Interviewer: Which surface does this minibinder cover on its target, a Paenibacillus NUDIX hydrolase?

The target sequence is MDNTQLLIRHNGISIYEEASGKVYYTKENHVSVVVLAKSGDQLLLIRQYRAAVDDYVIQLPGGGVGEEEDQESAARREMMEETGCTCGKLHYLGKLYPASWRCNEIAHVYYTG

The starting binder is GDTTVLRAAVATFEIDDDDDLNEIVINVTLTIPNSDGEEVEVELEIRRRRGDDGTVVLSARRLNDDDDDVPFGFGYFAFDDD

Predicted structure:
Amino acid sequence: MDNTQLLIRHNGISIYEEASGKVYYTKENHVSVVVLAKSGDQLLLIRQYRAAVDDYVIQLPGGGVGEEEDQESAARREMMEETGCTCGKLHYLGKLYPASWRCNEIAHVYYTG
Amino acid sequence: GDTTVLRAAVATFEIDDDDDLNEIVINVTLTIPNSDGEEVEVELEIRRRRGDDGTVVLSARRLNDDDDDVPFGFGYFAFDDD
Repeated sequence: MDNTQLLIRHNGISIYEEASGKVYYTKENHVSVVVLAKSGDQLLLIRQYRAAVDDYVIQLPGGGVGEEEDQESAARREMMEETGCTCGKLHYLGKLYPASWRCNEIAHVYYTG
Repeated sequence: GDTTVLRAAVATFEIDDDDDLNEIVINVTLTIPNSDGEEVEVELEIRRRRGDDGTVVLSARRLNDDDDDVPFGFGYFAFDDD
């Protein structure tokens, strides 16, 4: 009898426990984009403090896809917001699951160079 | 959140298959402050490859890790939105 139990739902996040005792969560806004952004002889990265780990994290530019926004538009918007750069052609490189054992997040990866 | 843009100098840029971009390996050098505020050179390997199930695997690791006290971790390139 491997029923999954909803433990908590708050602010678009739902936390579940499987019969095995394993816990995971889902987010309503679970889709993001990230960009491998090569500009000349430079790769654009960001450094950001993340409270969840109490540390700085070096990451690709990127962020969540808006509710009525397509993924490529989100990639261009996040690049401008985070790096101040406009993008030429964006090449789609695929999707990844950042932490599939823990949550339903999806990141779509783009390249521009 | 306070986000800093890093412009990392590309030391090497290798593509396993130019037409398909099946694997991309980028070695970069950047400079970030340690806990004392002194600038430290960090060498990173950033890798994108195709997994066996057709999904993408992104990873990064520091190549010149030693006894410096540089406060940062690596995201393997998934972000939550702000």

Designer: Mostly a face of beta strands. The binder's first strand pairs with the target backbone from Asp41 to Arg47, while other strands and a long loop cover hydrophobic residues such as the target's Leu43, Leu45, Ile58 and Leu93. All structures and outcomes here are computed predictions, untested by experiment.

Interviewer: Each step alters the template, the best binder so far. What does Ile46→Val do, where the binder's third strand rests on the target's Leu45?

Designer: It is predicted to impair binding, and no reliable pose emerges. Valine is one carbon shorter and may leave a gap against that leucine.

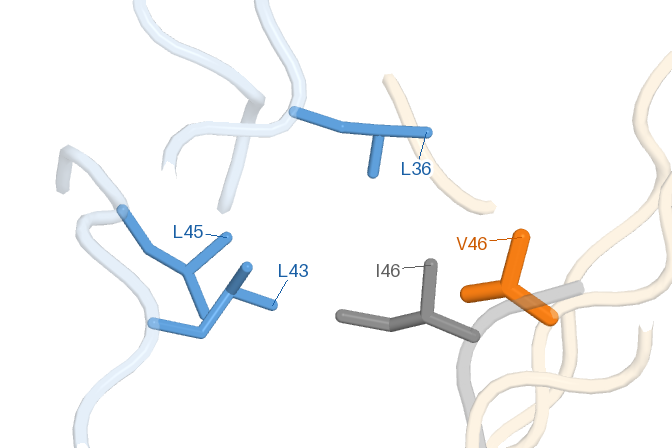
Ile46→Val near target Leu36, Leu43 and Leu45, with the old side chain gray, the new one orange and target residues blue. Throughout, dashed lines are the polar contacts of just the one model drawn; the text goes by what most predictions agree on, which may be fewer bonds.

Interviewer: And Val10→Lys/Pro33→Tyr/Phe79→Lys? Val10 lies against the target's Asp41, Gln42 and Leu43, Pro33 has no lasting contact, and Phe79 grazes residues including Arg50.

Designer: A large predicted loss, with placement uncertain. Lysine may suit the snug site at position 10 badly, but any of the three could be responsible.

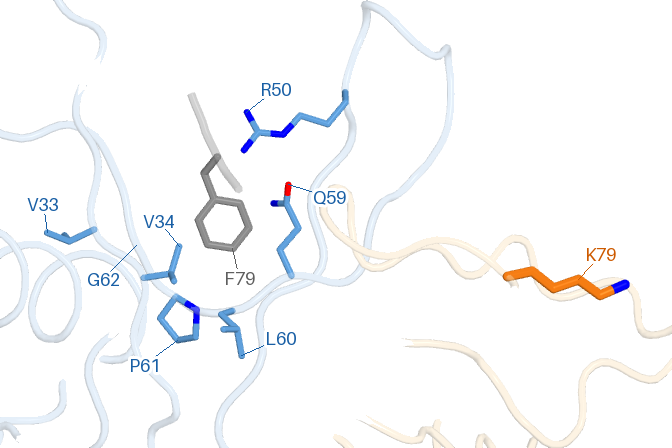
Phe79→Lys near target Val34, Arg50, Gln59 and Leu60.

Interviewer: What about Asp2→Trp, in the opening loop that skims the target's Arg47, Gln48 and Tyr49?

Designer: This is a better predicted binder and becomes the template. Trp2 lies against Tyr49 and hydrogen-bonds to it through the backbone, plausibly extending the strand pairing. The pose shifts too, bringing the binder's Ile15 onto Leu93 and costing its Val56 a backbone bond to Lys95.

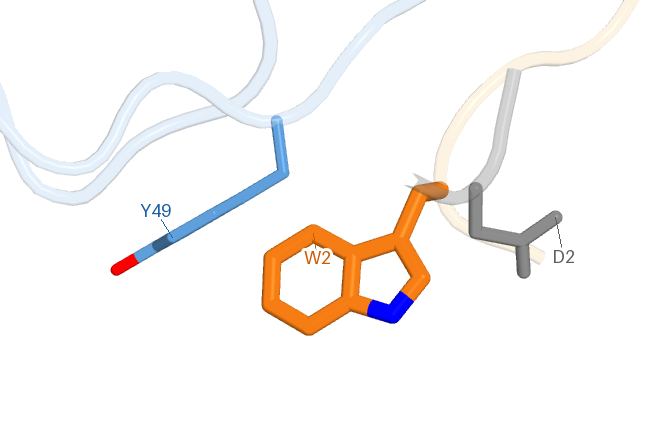
Asp2→Trp beside target Tyr49.

Interviewer: Next is Leu6→Phe/Phe74→Gln. Leu6 pairs with the target's Leu45 and touches Arg47 and Ile58; Phe74, in the long loop, also touches Ile58.

Designer: Together they are predicted to be strongly deleterious, leaving no trustworthy pose. Both alter the packing around Ile58, so their effects can't be separated.

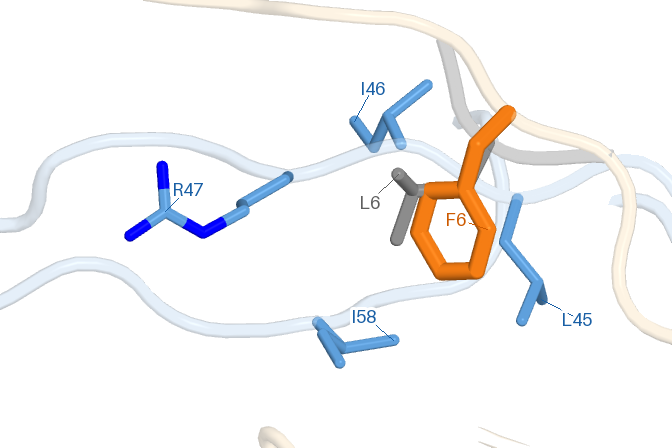
Leu6→Phe among target Leu45, Ile46, Arg47 and Ile58.

Interviewer: What of Leu6→Phe/Val28→Ile/Phe74→Ile, which also changes a second-strand valine resting on the target's Leu43?

Designer: It is a much poorer predicted binder. Phe6 keeps the old contacts and adds the target's Ile46, but the pose moves: Ile28 leaves Leu43, Ile74 leaves Ile58, and the binder's Arg7 loses a hydrogen bond to Gln42. A bulky ring at position 6 is a suspect, though never tried alone.

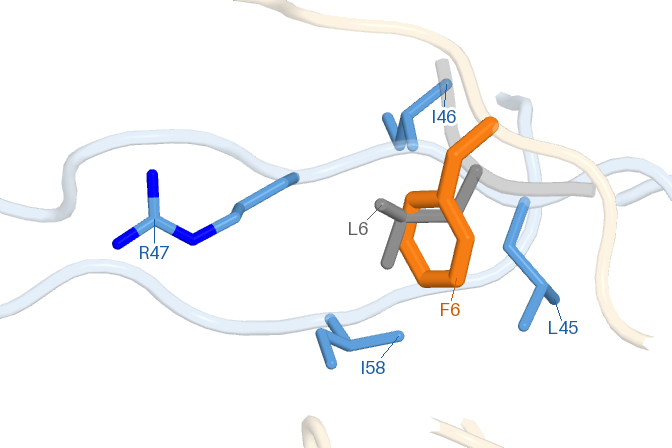
Leu6→Phe with target Leu45, Ile46, Arg47 and Ile58.

Interviewer: Besides that bond to Gln42, Arg7 lies along the target's Leu44. How does Arg7→Gln fare?

Designer: It is predicted to impair binding severely, and the complex is no longer well defined. Glutamine can hydrogen-bond, but lacks arginine's reach and charge.

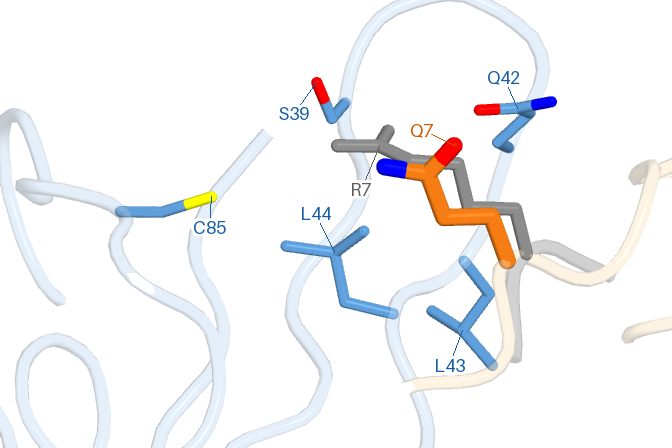
Arg7→Gln near target Gln42, Leu43 and Leu44.

Interviewer: And Arg7→His/Val10→Ala, changing both first-strand residues that touch the target's Gln42?

Designer: The predicted loss is large, with no dependable pose. Histidine is shorter than arginine and alanine offers less surface than valine, so either could loosen this strand.

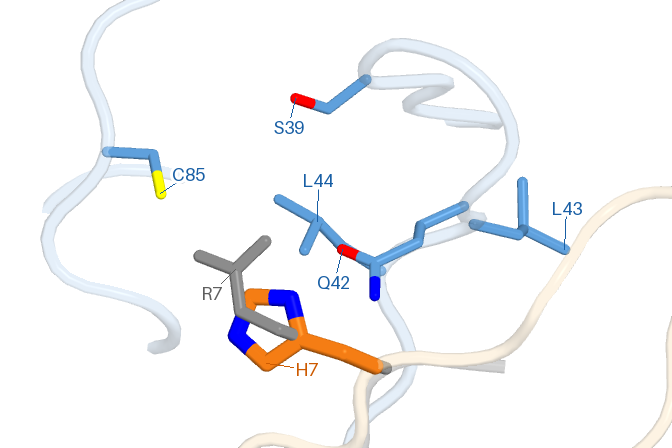
Arg7→His near target Gln42, Leu43 and Leu44.

Interviewer: Consider Ala8→Val/Ile24→Trp/Phe77→Trp. Ala8 pairs with the backbone of the target's Leu43, Ile24 touches Leu36, and Phe77 touches Leu60.

Designer: That makes a far poorer predicted binder, which cannot be placed with confidence. Every substitution adds bulk at the interface, so crowding is plausible.

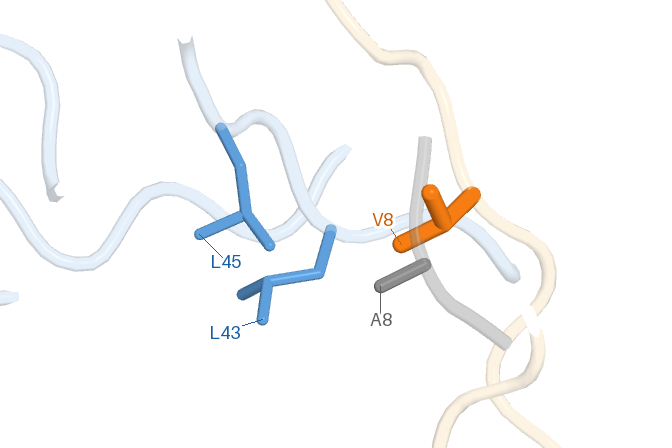
Ala8→Val beside target Leu43 and Leu45.

Interviewer: What happens with Arg48→Ala/Phe74→Gly? The binder's Arg48 has no stable contact in this template, and Phe74 rests on Ile58.

Designer: The pair is predicted to be beneficial and is carried forward. Ala48 only brushes the target's Leu36 and Leu93, and Gly74 makes no lasting contact. Elsewhere the binder's Leu21 and Ile24 reach Tyr111 and its Val56 reaches Leu93, while other contacts lapse. Removing bulk may let the surfaces settle differently, though neither substitution can be credited alone.

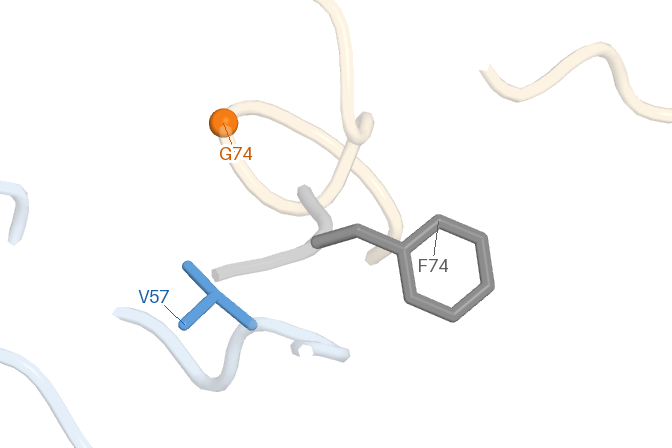
Phe74→Gly near target Val57.

Interviewer: Then Leu21→Ile/Val56→Asn/Gly75→Ala? Leu21 touches the target's His91, Leu93 and Tyr111. Val56 pairs with Lys95 and touches Leu93, Gly94 and Val109, while Gly75 is free.

Designer: Here there is a predicted loss. Ile21 gives up Tyr111, and Ala75 just grazes Pro98. Asn56 hydrogen-bonds to the Leu93 backbone but no longer nestles against that leucine or Val109. The new polar bond probably doesn't repay the lost hydrophobic packing.

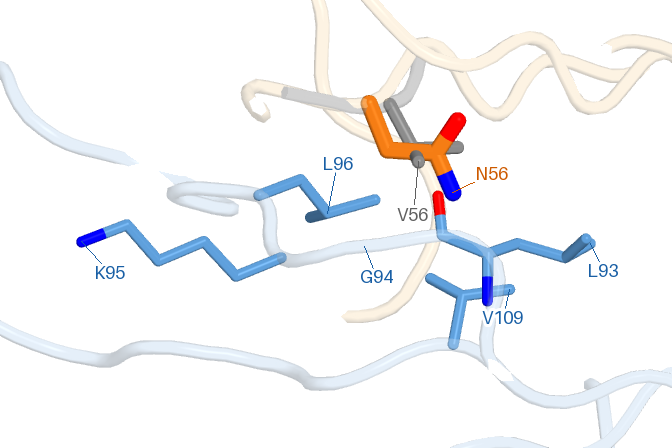
Val56→Asn near target Leu93, Gly94, Lys95 and Val109.

Interviewer: How about Leu6→Val, at the residue spanning the target's Leu45, Arg47 and Ile58?

Designer: It is predicted to be neutral, so the template stays. Val6 keeps its backbone pairing and packing with Leu45 but loses the other two. New loop contacts may compensate: the binder's Gly73 bonds to Ile58, and Tyr76 meets Val34 and Ala107.

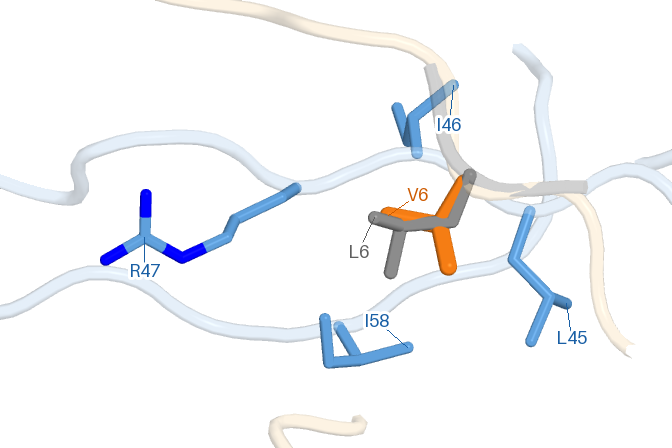
Leu6→Val with target Leu45, Arg47 and Ile58.

Interviewer: And Ala8→Leu/Phe79→Met? Ala8 pairs with the target's Leu43, and Phe79 now sits on Pro98.

Designer: These are predicted to impair binding greatly, and no convincing pose remains. Both variants that enlarge Ala8 fare badly, suggesting little room there, although each carries other changes.

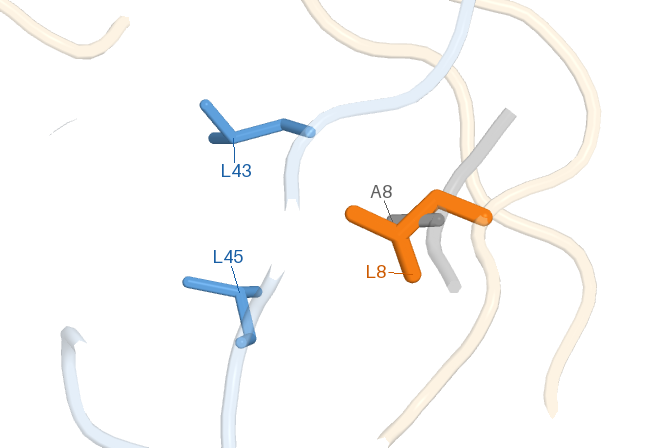
Ala8→Leu beside target Leu43 and Leu45.

Interviewer: What does Arg7→Asn do to the contact with the target's Gln42 and Leu44?

Designer: It is predicted to be highly deleterious, with the pose unresolved. Like glutamine and histidine, asparagine probably cannot both lie along Leu44 and bond to Gln42.

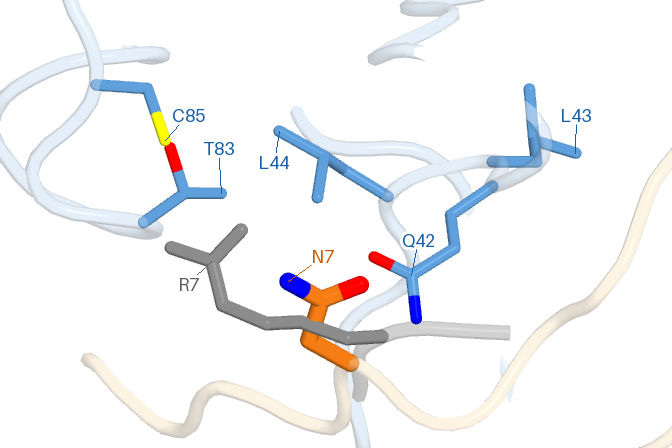
Arg7→Asn near target Gln42, Leu44 and Thr83.

Interviewer: Gly74 has no regular partner on the target. What about Gly74→Ser?

Designer: Predicted binding is essentially unchanged, and it isn't kept. Serine finds no partner either, so its hydroxyl apparently adds nothing.

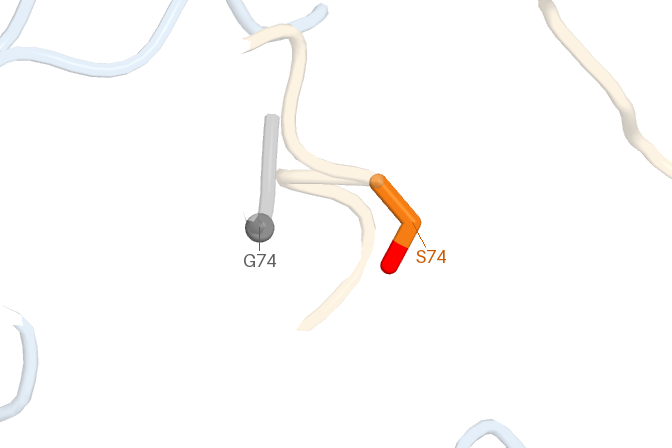
Gly74→Ser, with no target residue close enough to draw.

Interviewer: Take Leu58→Phe/Phe79→Trp. The binder's Leu58, on the fourth strand, touches the target's Leu60 and Leu96, and Phe79 touches Pro98.

Designer: The result is a poorer predicted binder. Phe58 keeps both leucines and adds Leu36, but Trp79 has no persistent contact. Losing Pro98 may outweigh the addition, or the ring at 58 may fit awkwardly.

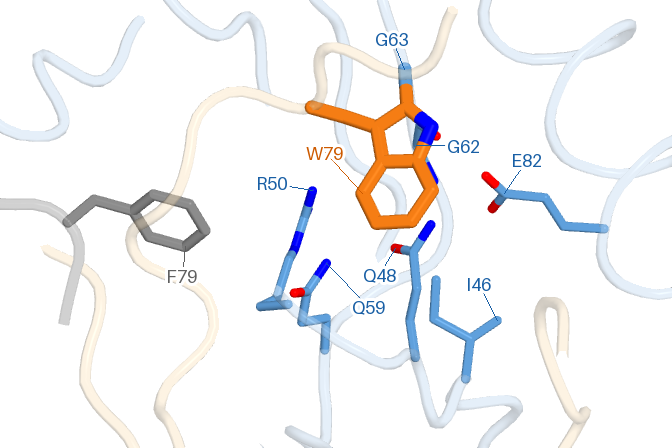
Phe79→Trp near target Gln48, Arg50, Gln59 and Glu82.

Interviewer: And Gly74→His, a ring at that unengaged loop position?

Designer: Its predicted effect is neutral, and the template is unchanged. Histidine also stays clear of the target, which probably explains the tolerance.

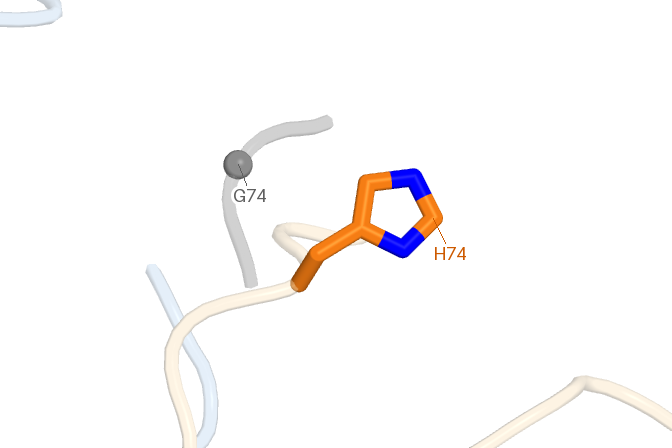
Gly74→His, with no target residue within drawing range.

Interviewer: What of Thr3→Val/Ile24→Asp/Phe77→Met? Thr3 touches the target's Ile46 and hydrogen-bonds to Gln48. Ile24 covers Leu93 and Tyr111, and Phe77 meets Leu45, Gln59 and Leu60.

Designer: A heavy predicted loss, without a credible pose. Valine removes a hydroxyl, aspartate puts charge on a hydrophobic patch, and methionine gives up a ring. Any could contribute.

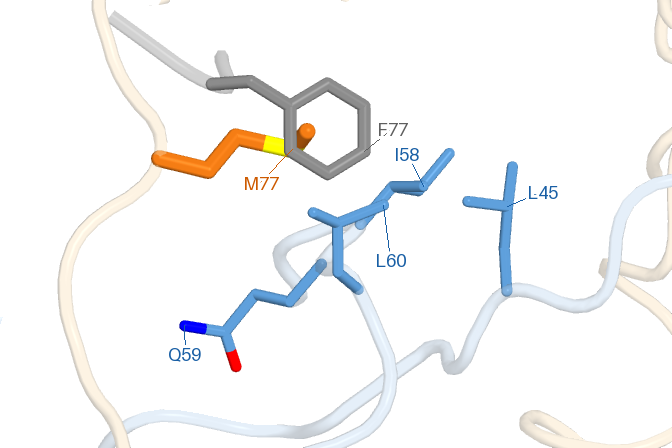
Phe77→Met near target Leu45, Ile58, Gln59 and Leu60.

Interviewer: How does Val10→Ile/Leu30→Phe/Pro71→Lys fare? Val10 lies against the target's Asp41, Gln42 and Leu43, Leu30 hardly reaches Leu45 and Ile58, and Pro71 touches Asp55.

Designer: It is predicted to improve binding and becomes the template. Ile10 keeps its contacts and adds Lys38, and Phe30 settles onto Leu45 and Ile58. Lys71 forms a salt bridge with Asp55 and a backbone bond with Ile58. Fuller packing and complementary charge may both help, though their shares are unknown.

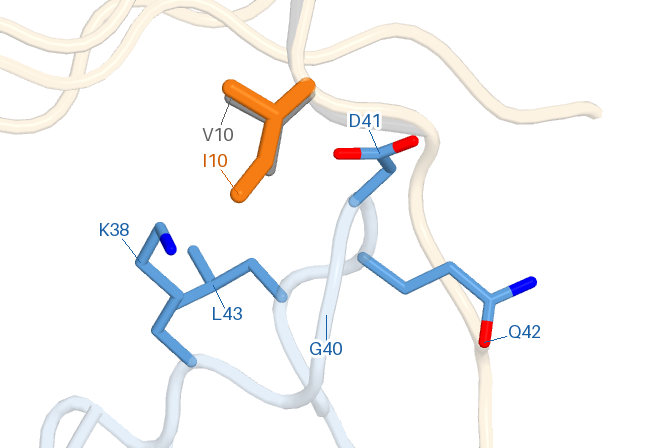
Val10→Ile among target Lys38, Asp41, Gln42 and Leu43.

Interviewer: Which design is best overall?

Designer: That one, a far better predicted binder than the start, with a confidently modelled interface. It carries Asp2→Trp/Val10→Ile/Leu30→Phe/Arg48→Ala/Pro71→Lys/Phe74→Gly, although Trp2 no longer shows a steady contact with Tyr49.

Its sequence is GWTTVLRAAIATFEIDDDDDLNEIVINVTFTIPNSDGEEVEVELEIRARRGDDGTVVLSARRLNDDDDDVKFGGGYFAFDDD

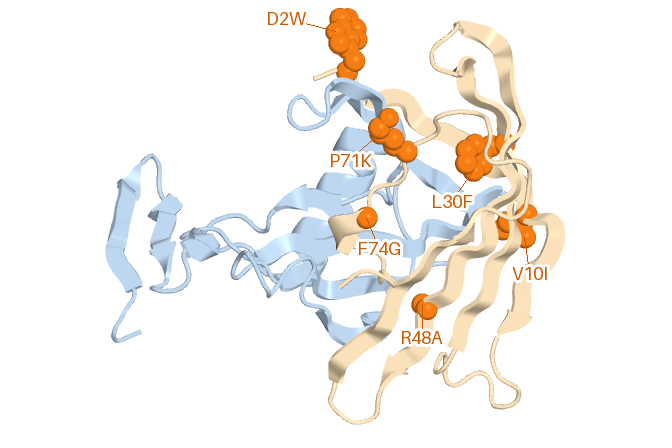
The final complex, with the target pale blue, the binder pale orange and side chains that differ from the start as orange spheres.

Interviewer: So what does this target want from a binder?

Designer: The predictions favor a first strand paired along the target's Asp41 to Arg47, with arginine at binder position 7 and leucine or valine at 6. They also favor hydrophobic cover for Leu45, Ile58, Leu93 and Tyr111, including isoleucine at binder position 46. Evidence from combined substitutions supports threonine at 3, alanine at 8, isoleucine at 10, phenylalanine at 30, aliphatic residues at 21, 24 and 56, and lysine at 71 facing the target's Asp55. Position 74 accepts glycine, serine or histidine.

They weigh most clearly against shortening the binder's Arg7 or Ile46. More tentatively, they disfavor extra bulk at 6 or 8, polar residues at 10, 24 or 56, and replacing the loop phenylalanines at 77 and 79.